The target, a bacterial hemoglobin: MLTERQISIVQSTWMQAAQQADAVAKLFYTRLFEIAPEVRPLFKGELEQQGRKLMAMLAVAVNGLPKLDQIVPAVQDLGRRHHEYGVEDEDYESVGEALLWTLEQGLGEAFTEEARDAWTLTYTTLADVMKAAAPSSAT

The starting binder, a nanobody (VHH): QVQLVESGGGLVRTGGSLRLSCAASGSDIRVNIFKWYRQAPGLQREWIATIYLFGNTNYASSVEGRFTGSRENEETVYLYLNNLEPEDTAVYYCEVKDLVRGESYWGQGTQVTVSS

This is the structural model for those sequences.
Amino acid sequence: MLTERQISIVQSTWMQAAQQADAVAKLFYTRLFEIAPEVRPLFKGELEQQGRKLMAMLAVAVNGLPKLDQIVPAVQDLGRRHHEYGVEDEDYESVGEALLWTLEQGLGEAFTEEARDAWTLTYTTLADVMKAAAPSSAT
Amino acid sequence: QVQLVESGGGLVRTGGSLRLSCAASGSDIRVNIFKWYRQAPGLQREWIATIYLFGNTNYASSVEGRFTGSRENEETVYLYLNNLEPEDTAVYYCEVKDLVRGESYWGQGTQVTVSS
């Protein structure tokens, strides 16, 4: 469970990252494809457009953290869509690593151990909801 | 290729202030980290500040509290030098690290001279 302090840290560091949204997205994809080149085919279209979608999704998730139950249905739908596109459970680990590395490169000293823990818990919470939403059978 | 130009150096008295600039040119370097270094005569080049992509900065203990780095945009950073002392006399260099390609580029430096 995210604490009020952890939500505050995530939201304040996110505000800094969001001012450089194009750079954040570009750095994220650079790192992701370096550590997990096999996921590249899952990202269709121009990476600039995919980056804007990523940043918009992160903004919704981060802004919704104080009332996480209200965004759960949207996060579940996102998880089902990723499953339909071929995202494996292991791919979420690579995405998380790339995200944390990107925040570290952008924030430097401000990406404290406490901030890393808050972001890790935020990401794993959302990723678990996404993975649990993926169907194992056709309906 | 990427080119860096430092500027803003000059002669100042002890206790004075300067603003150094570092401007990178080249369309491929918008995702980066900037670093400032200095080299006094007869000494090795010394790291003094890192300006991260989002503008946060780290400083060497020798300059912390007196120097302030800031990011203007993707291609330009500043270093504000305050309360200068004669031992701050050096050529100040800027490095930009392209985080996408993993390559670094250096400027030619700008001279700062602090007189008693």

The site on the target comprised a largely helical stretch from Gln16 to Thr30, another from Thr102 to Leu107, and the loop from Gly108 to Ala110. Numbering is sequential along each chain and follows no antibody scheme. All structures and binding changes were computed, and none was measured in the lab.

At the start, the binder's CDR2 loop set Phe54 between the two stretches, flanked by Tyr52, Leu53, Asn56 and Asn58. Val31 of CDR1 and Leu99 and Val100 of CDR3 covered the target's Ala23, Lys26 and Leu27. Each mutant was built on the running best and compared with it.

The first mutant, N56Y, had lower predicted affinity. The binder's Asn56 had hydrogen-bonded to the target's Gln16 and the backbone of its Leu107. The mutant could not be placed reliably, but a large ring would plausibly struggle to reproduce a small amide's bonds.

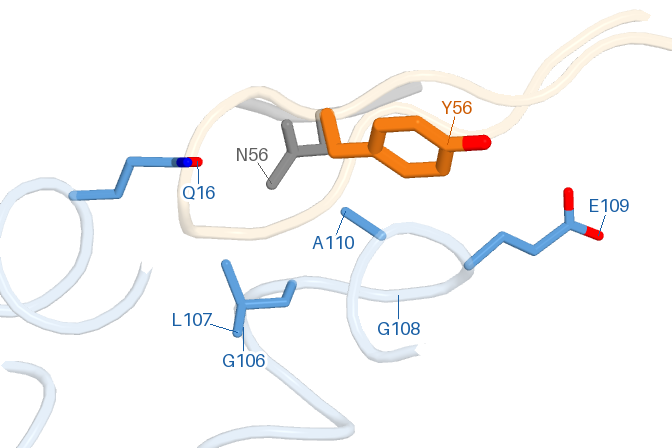
N56Y beside target Gln16 and Leu107, with the old side chain in gray, the new one in orange and target residues in blue. These views use one predicted model apiece and draw its polar contacts as dashes; the description keeps to bonds found in a majority of the models.

With F54H, the modelled interface deteriorated. The binder's Phe54 had nestled among the target's Ala17, Gln20, Val24, Gly106 and Leu107. Histidine was probably too polar for this largely hydrophobic patch, although its own position was uncertain.

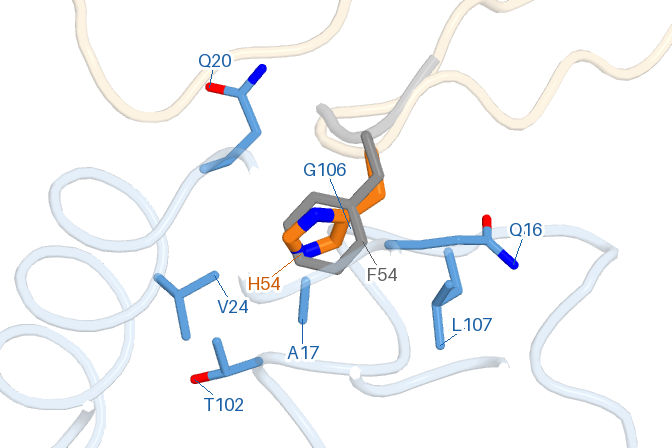
F54H laid onto the earlier design's pose, among target Ala17, Val24 and Leu107.

R30S gave higher predicted affinity and became the running best. The binder's Arg30 had held a positive charge near the target's Lys26, whereas the neutral serine only grazed that lysine. Relief of repulsion may have outweighed the loss of the bond from binder Asn56 to the target backbone.

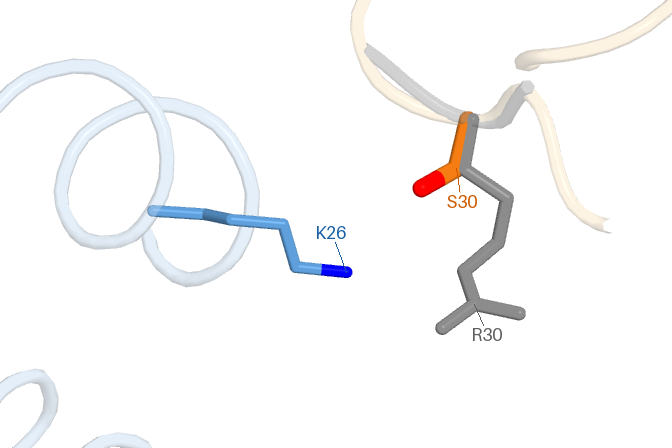
R30S next to target Lys26.

V31I+T57V+V100G made the modelled interface deteriorate sharply, leaving no dependable pose. The binder's Val31 and Val100 had both rested against target Lys26, while its Thr57 had no regular partner. Crowding by isoleucine or lost packing at glycine could each have contributed.

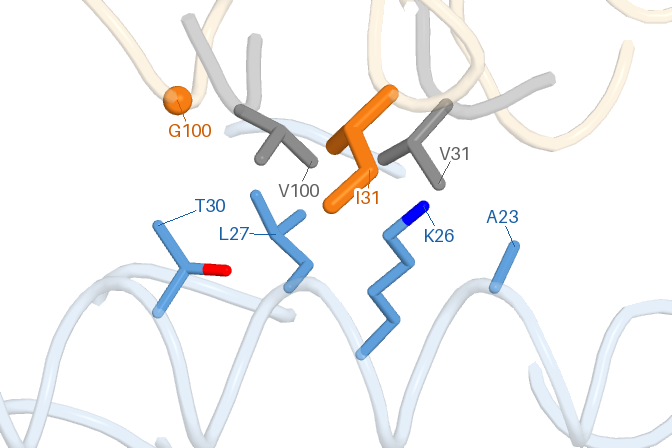
V31I and V100G with target Ala23, Lys26, Leu27 and Thr30.

Predicted affinity was far lower for Y52L+L53I+F54V+N56S. These edits removed the aromatic rings that had covered target Leu107 and shortened the side chain bonded to target Gln16. No convincing complex emerged, perhaps because the smaller residues left the site underfilled.

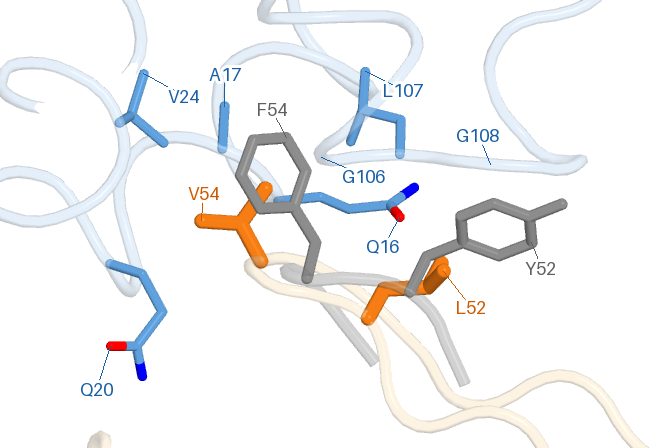
F54V and Y52L near target Val24, Leu107 and Gly108.

V31K+G55D+N58D led to much lower predicted affinity. Lysine replaced a valine beside the target's positive Lys26, and aspartate replaced an asparagine hydrogen-bonded to its negative Glu109. The binder's Gly55 had lacked a steady partner. Repulsion was a reasonable suspect, though the pose was too uncertain to confirm it.

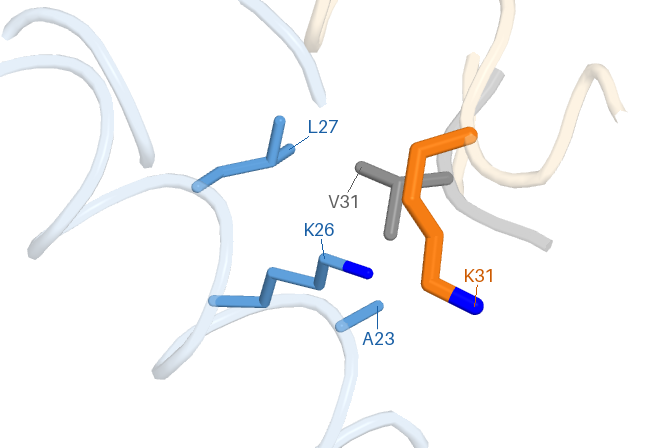
V31K beside target Ala23, Lys26 and Leu27.

Under L53Y, the modelled interface deteriorated badly. The binder's Leu53 had leaned on target Ala23, and with tyrosine the nanobody found no clear placement. The larger ring may have crowded the site.

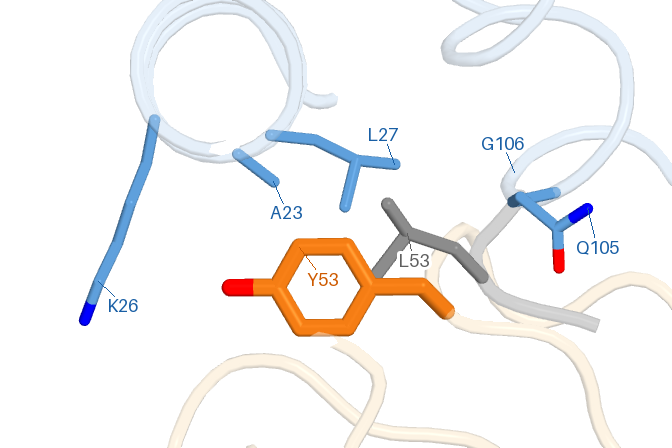
L53Y among target Ala23, Leu27, Gln105 and Gly106.

Y52H+L53E+F54M+L99I had far lower predicted affinity. All the replaced residues had packed against the target, and the mutant's contacts were unresolved. Putting a charged glutamate against target Ala23 may have been costly, but the edits could not be judged separately.

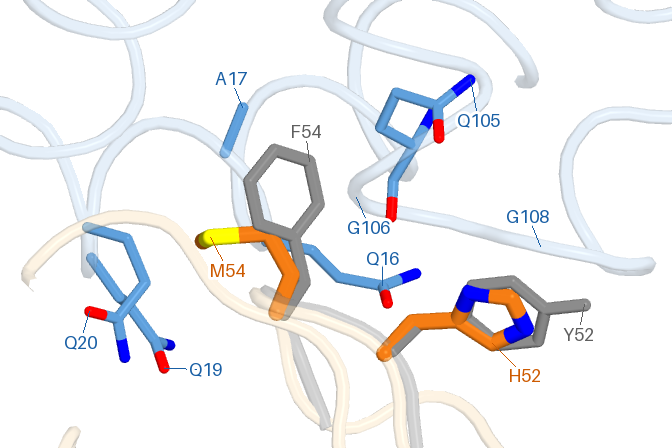
F54M and Y52H laid onto the earlier design's pose, near target Gln20, Gly106 and Gly108.

For I29L+S30K+V100L, predicted affinity was lower. The binder's Leu100 reached beyond target Lys26 to Leu27 and Thr30, and its Asn56 regained the bond to the target backbone. However, binder Tyr52 lost its packing on target Leu107, and binder Leu29 and Lys30 did not consistently touch the target. Restoring a positive charge at position 30 may have helped cancel the gains.

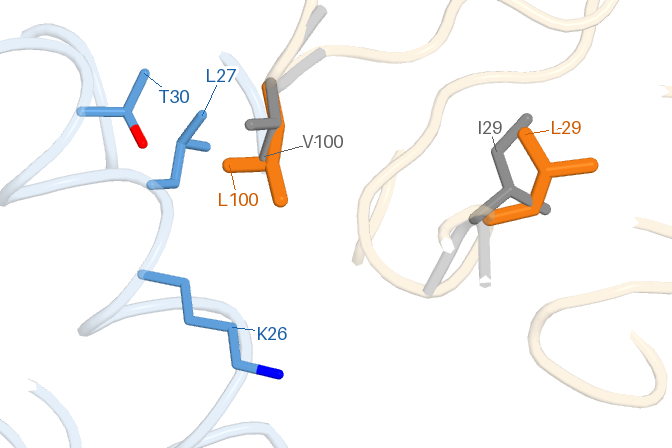
V100L and I29L with target Lys26, Leu27 and Thr30.

I33R improved the modelled interface and joined R30S in the running best. The binder's Ile33 had only brushed target Gln105, and arginine found no lasting partner. Binder Asn56 recovered its bond to the backbone of target Leu107, so the benefit may have been indirect.

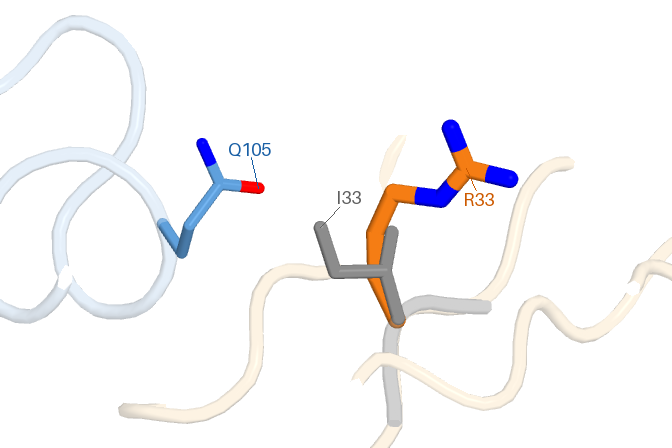
I33R near target Gln105.

With S30R+Y52L+L53Q, predicted affinity was much lower. The edits restored the arginine near target Lys26, removed the ring lying on target Leu107 and Gly108, and replaced the leucine against target Ala23 with a polar amide. Any of these could have hurt, and no trustworthy pose distinguished them.

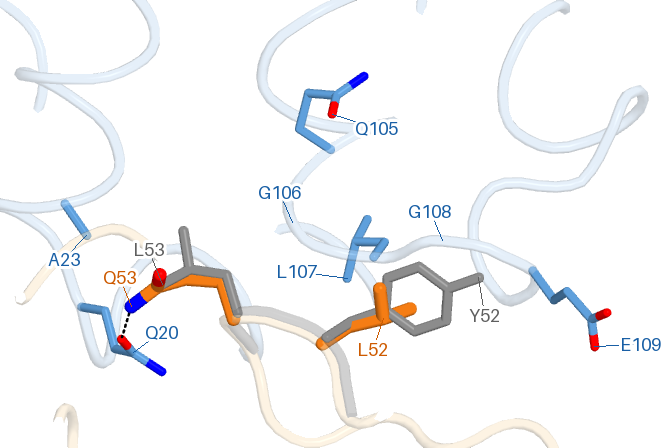
L53Q and Y52L with target Ala23, Leu107 and Gly108.

L53Y, now tried alongside binder Arg33, made the modelled interface deteriorate severely. Leucine had touched the target's Ala23 and Gly106, while tyrosine touched Ala23 and Leu27. The binder's Val31 lost target Ala23, and its Asn56 lost its bond to target Gln16. Target Lys26 traded a salt bridge with binder Asp28 for one with binder Glu74 and bonded to binder Ser30. The ring seemed to fit only by displacing its neighbours.

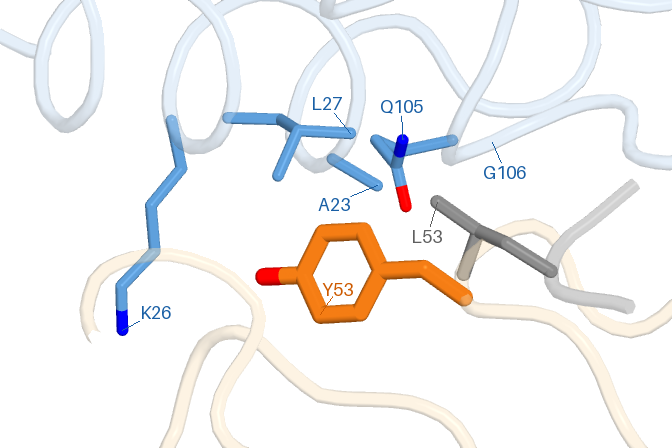
L53Y beside target Ala23, Lys26 and Leu27.

V31L+Y52F+V100Q left predicted affinity far lower. The binder's Val31 had sat against the target's Ala23, Lys26 and Leu27, its Tyr52 against Leu107 and Gly108, and its Val100 against Thr30. The mutant settled into no definite arrangement, so the effects of enlarging both valines and removing the tyrosine hydroxyl could not be told apart.

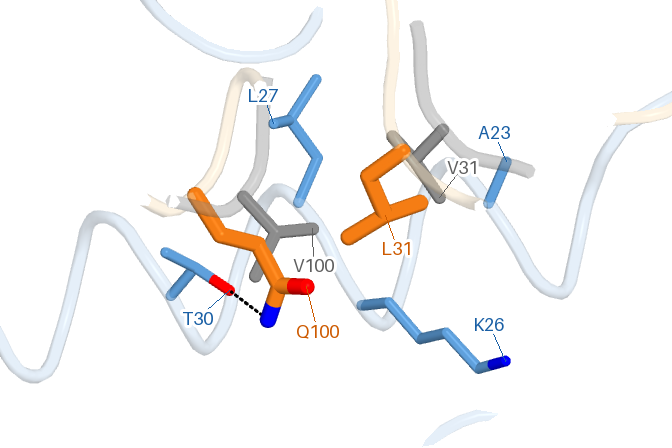
V31L and V100Q with target Ala23, Lys26, Leu27 and Thr30.

R33I+L53Y+F54M gave higher predicted affinity and became the running best. The binder's Tyr53 kept leucine's contacts with target Ala23 and Gly106, added Leu27 and Gln105, and hydrogen-bonded to the backbone of target Thr102. Binder Met54 lay against the target's Gln16, Ala17, Gln20, Gly106 and Leu107, giving up phenylalanine's Val24 contact and backbone bond to Gly106. The binder's Tyr52 and Asn56 also gained packing.

Because R33I undid an earlier edit, this design differed from the first L53Y mutant only by F54M. Methionine therefore made the difference when Tyr53 was present, probably because its flexible chain let the tyrosine settle where a rigid neighbouring ring did not.

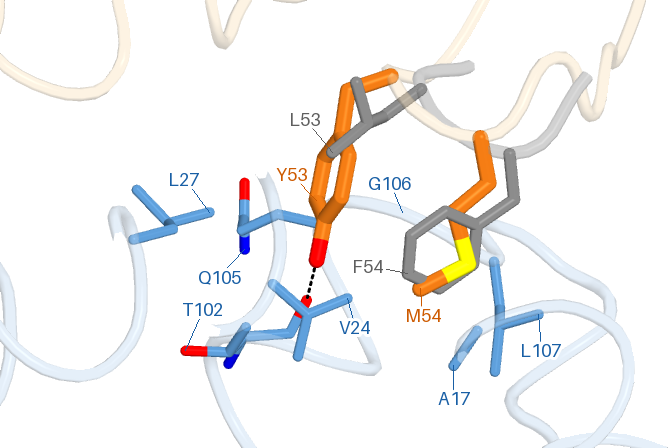
F54M and L53Y among target Ala17, Leu27, Thr102, Gly106 and Leu107.

With D28S+V31F+Y53L+M54F, the modelled interface deteriorated steeply. The edits removed the aspartate that had formed a salt bridge with target Lys26, put a bulky ring where valine had met target Ala23 and Leu27, and undid the Tyr53 and Met54 pair. Both lost contacts and crowding were plausible causes, but the mutant's placement was too doubtful to say more.

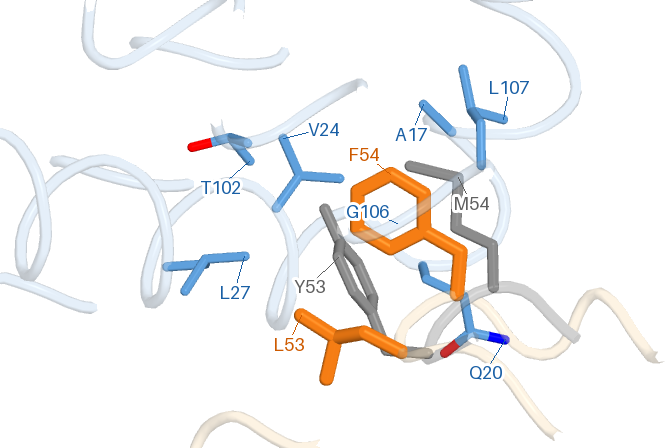
M54F and Y53L with target Ala17, Val24, Leu27 and Thr102.

S30K+F34R+Y53L+M54F had much lower predicted affinity. The binder's Phe54 regained target Val24 and the backbone bond to Gly106, but Leu53 kept only target Ala23 of tyrosine's partners, and binder Tyr52 lost target Gln105 and Gly106. Lysine at position 30 forfeited serine's hydrogen bond to target Lys26, while position 34 engaged the target neither before nor after. The thinner CDR2 packing probably contributed, although it was not the only change.

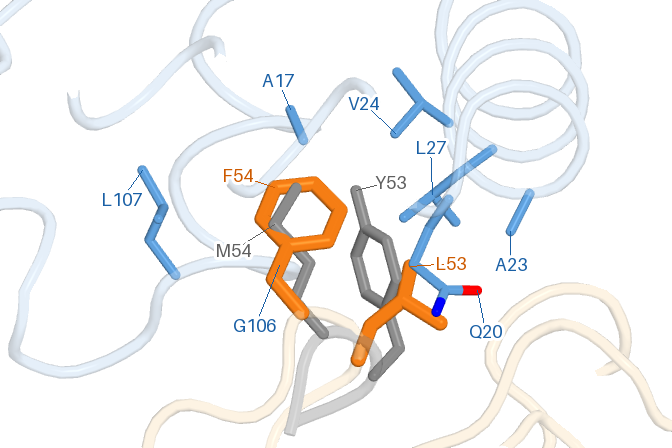
M54F and Y53L near target Ala23, Val24, Gly106 and Leu107.

T57V left predicted affinity essentially unchanged and was not carried forward. Neither threonine nor valine made lasting contact with the target, and a new hydrogen bond from binder Asn58 to the backbone of target Glu109 brought no evident benefit. This suggested that the earlier loss with V31I+T57V+V100G came from the other two edits, though the surrounding design had since changed.

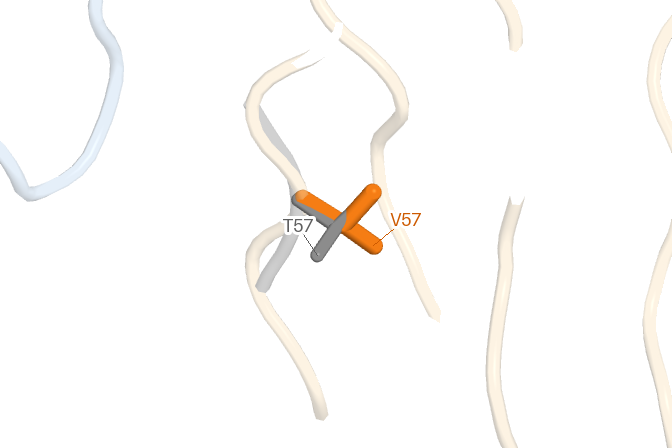
T57V, with no target residue near enough to be drawn.

I29L+I33T+K97R+S104N improved the modelled interface and became the running best. The binder's Thr33 skimmed target Gln105 just as isoleucine had, and the other three positions had no regular target partner before or after. Binder Tyr52 even lost its packing against target Gln105, so the contacts did not explain the gain.

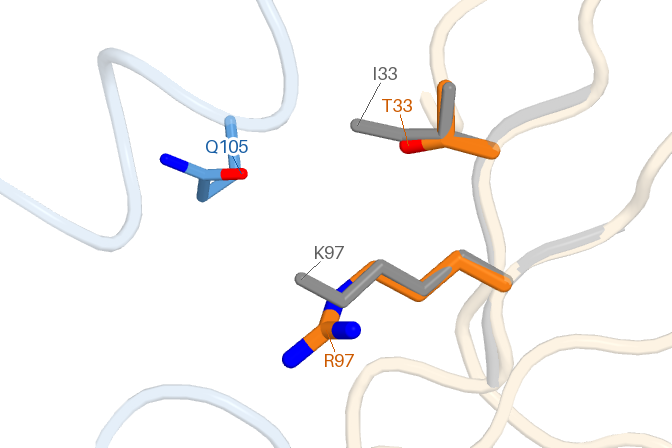
I33T and K97R with target Gln105.

That mutant was the best design overall, with far higher predicted affinity than the start and a confidently modelled interface. Relative to the starting nanobody, it carried I29L+R30S+I33T+L53Y+F54M+K97R+S104N.

Its sequence: QVQLVESGGGLVRTGGSLRLSCAASGSDLSVNTFKWYRQAPGLQREWIATIYYMGNTNYASSVEGRFTGSRENEETVYLYLNNLEPEDTAVYYCEVRDLVRGENYWGQGTQVTVSS

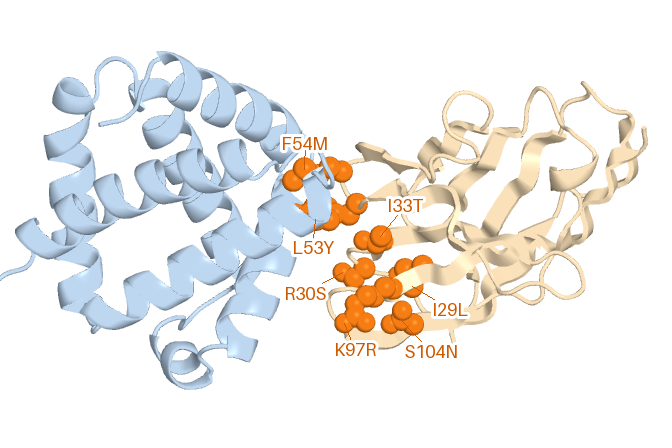
The final complex, with the target in pale blue, the binder in pale orange and the side chains that differ from the start as orange spheres.

Against this target, the predictions favored a binder anchored by CDR2. They preferred tyrosine at position 53, spanning target Ala23, Leu27, Gln105 and Gly106 and bonding to the Thr102 backbone, but only with a flexible, hydrophobic methionine at 54. Around that pair, the best design kept Tyr52 over target Gly106 and Gly108, and the small amides Asn56 and Asn58 bonded to target Gln16 and Glu109. The binder's aliphatic Val31, Leu99 and Val100 covered target Ala23, Leu27 and Lys26 respectively, and a small, neutral serine suited position 30.

The predictions disfavored a positive charge at binder position 30, histidine at 54, tyrosine at 56, and Tyr53 beside Phe54. Mutants that enlarged Val31, replaced Tyr52, or put an acidic residue at 53 or 58 also had far lower predicted affinity, but those edits always came with others, so they are less certain warnings.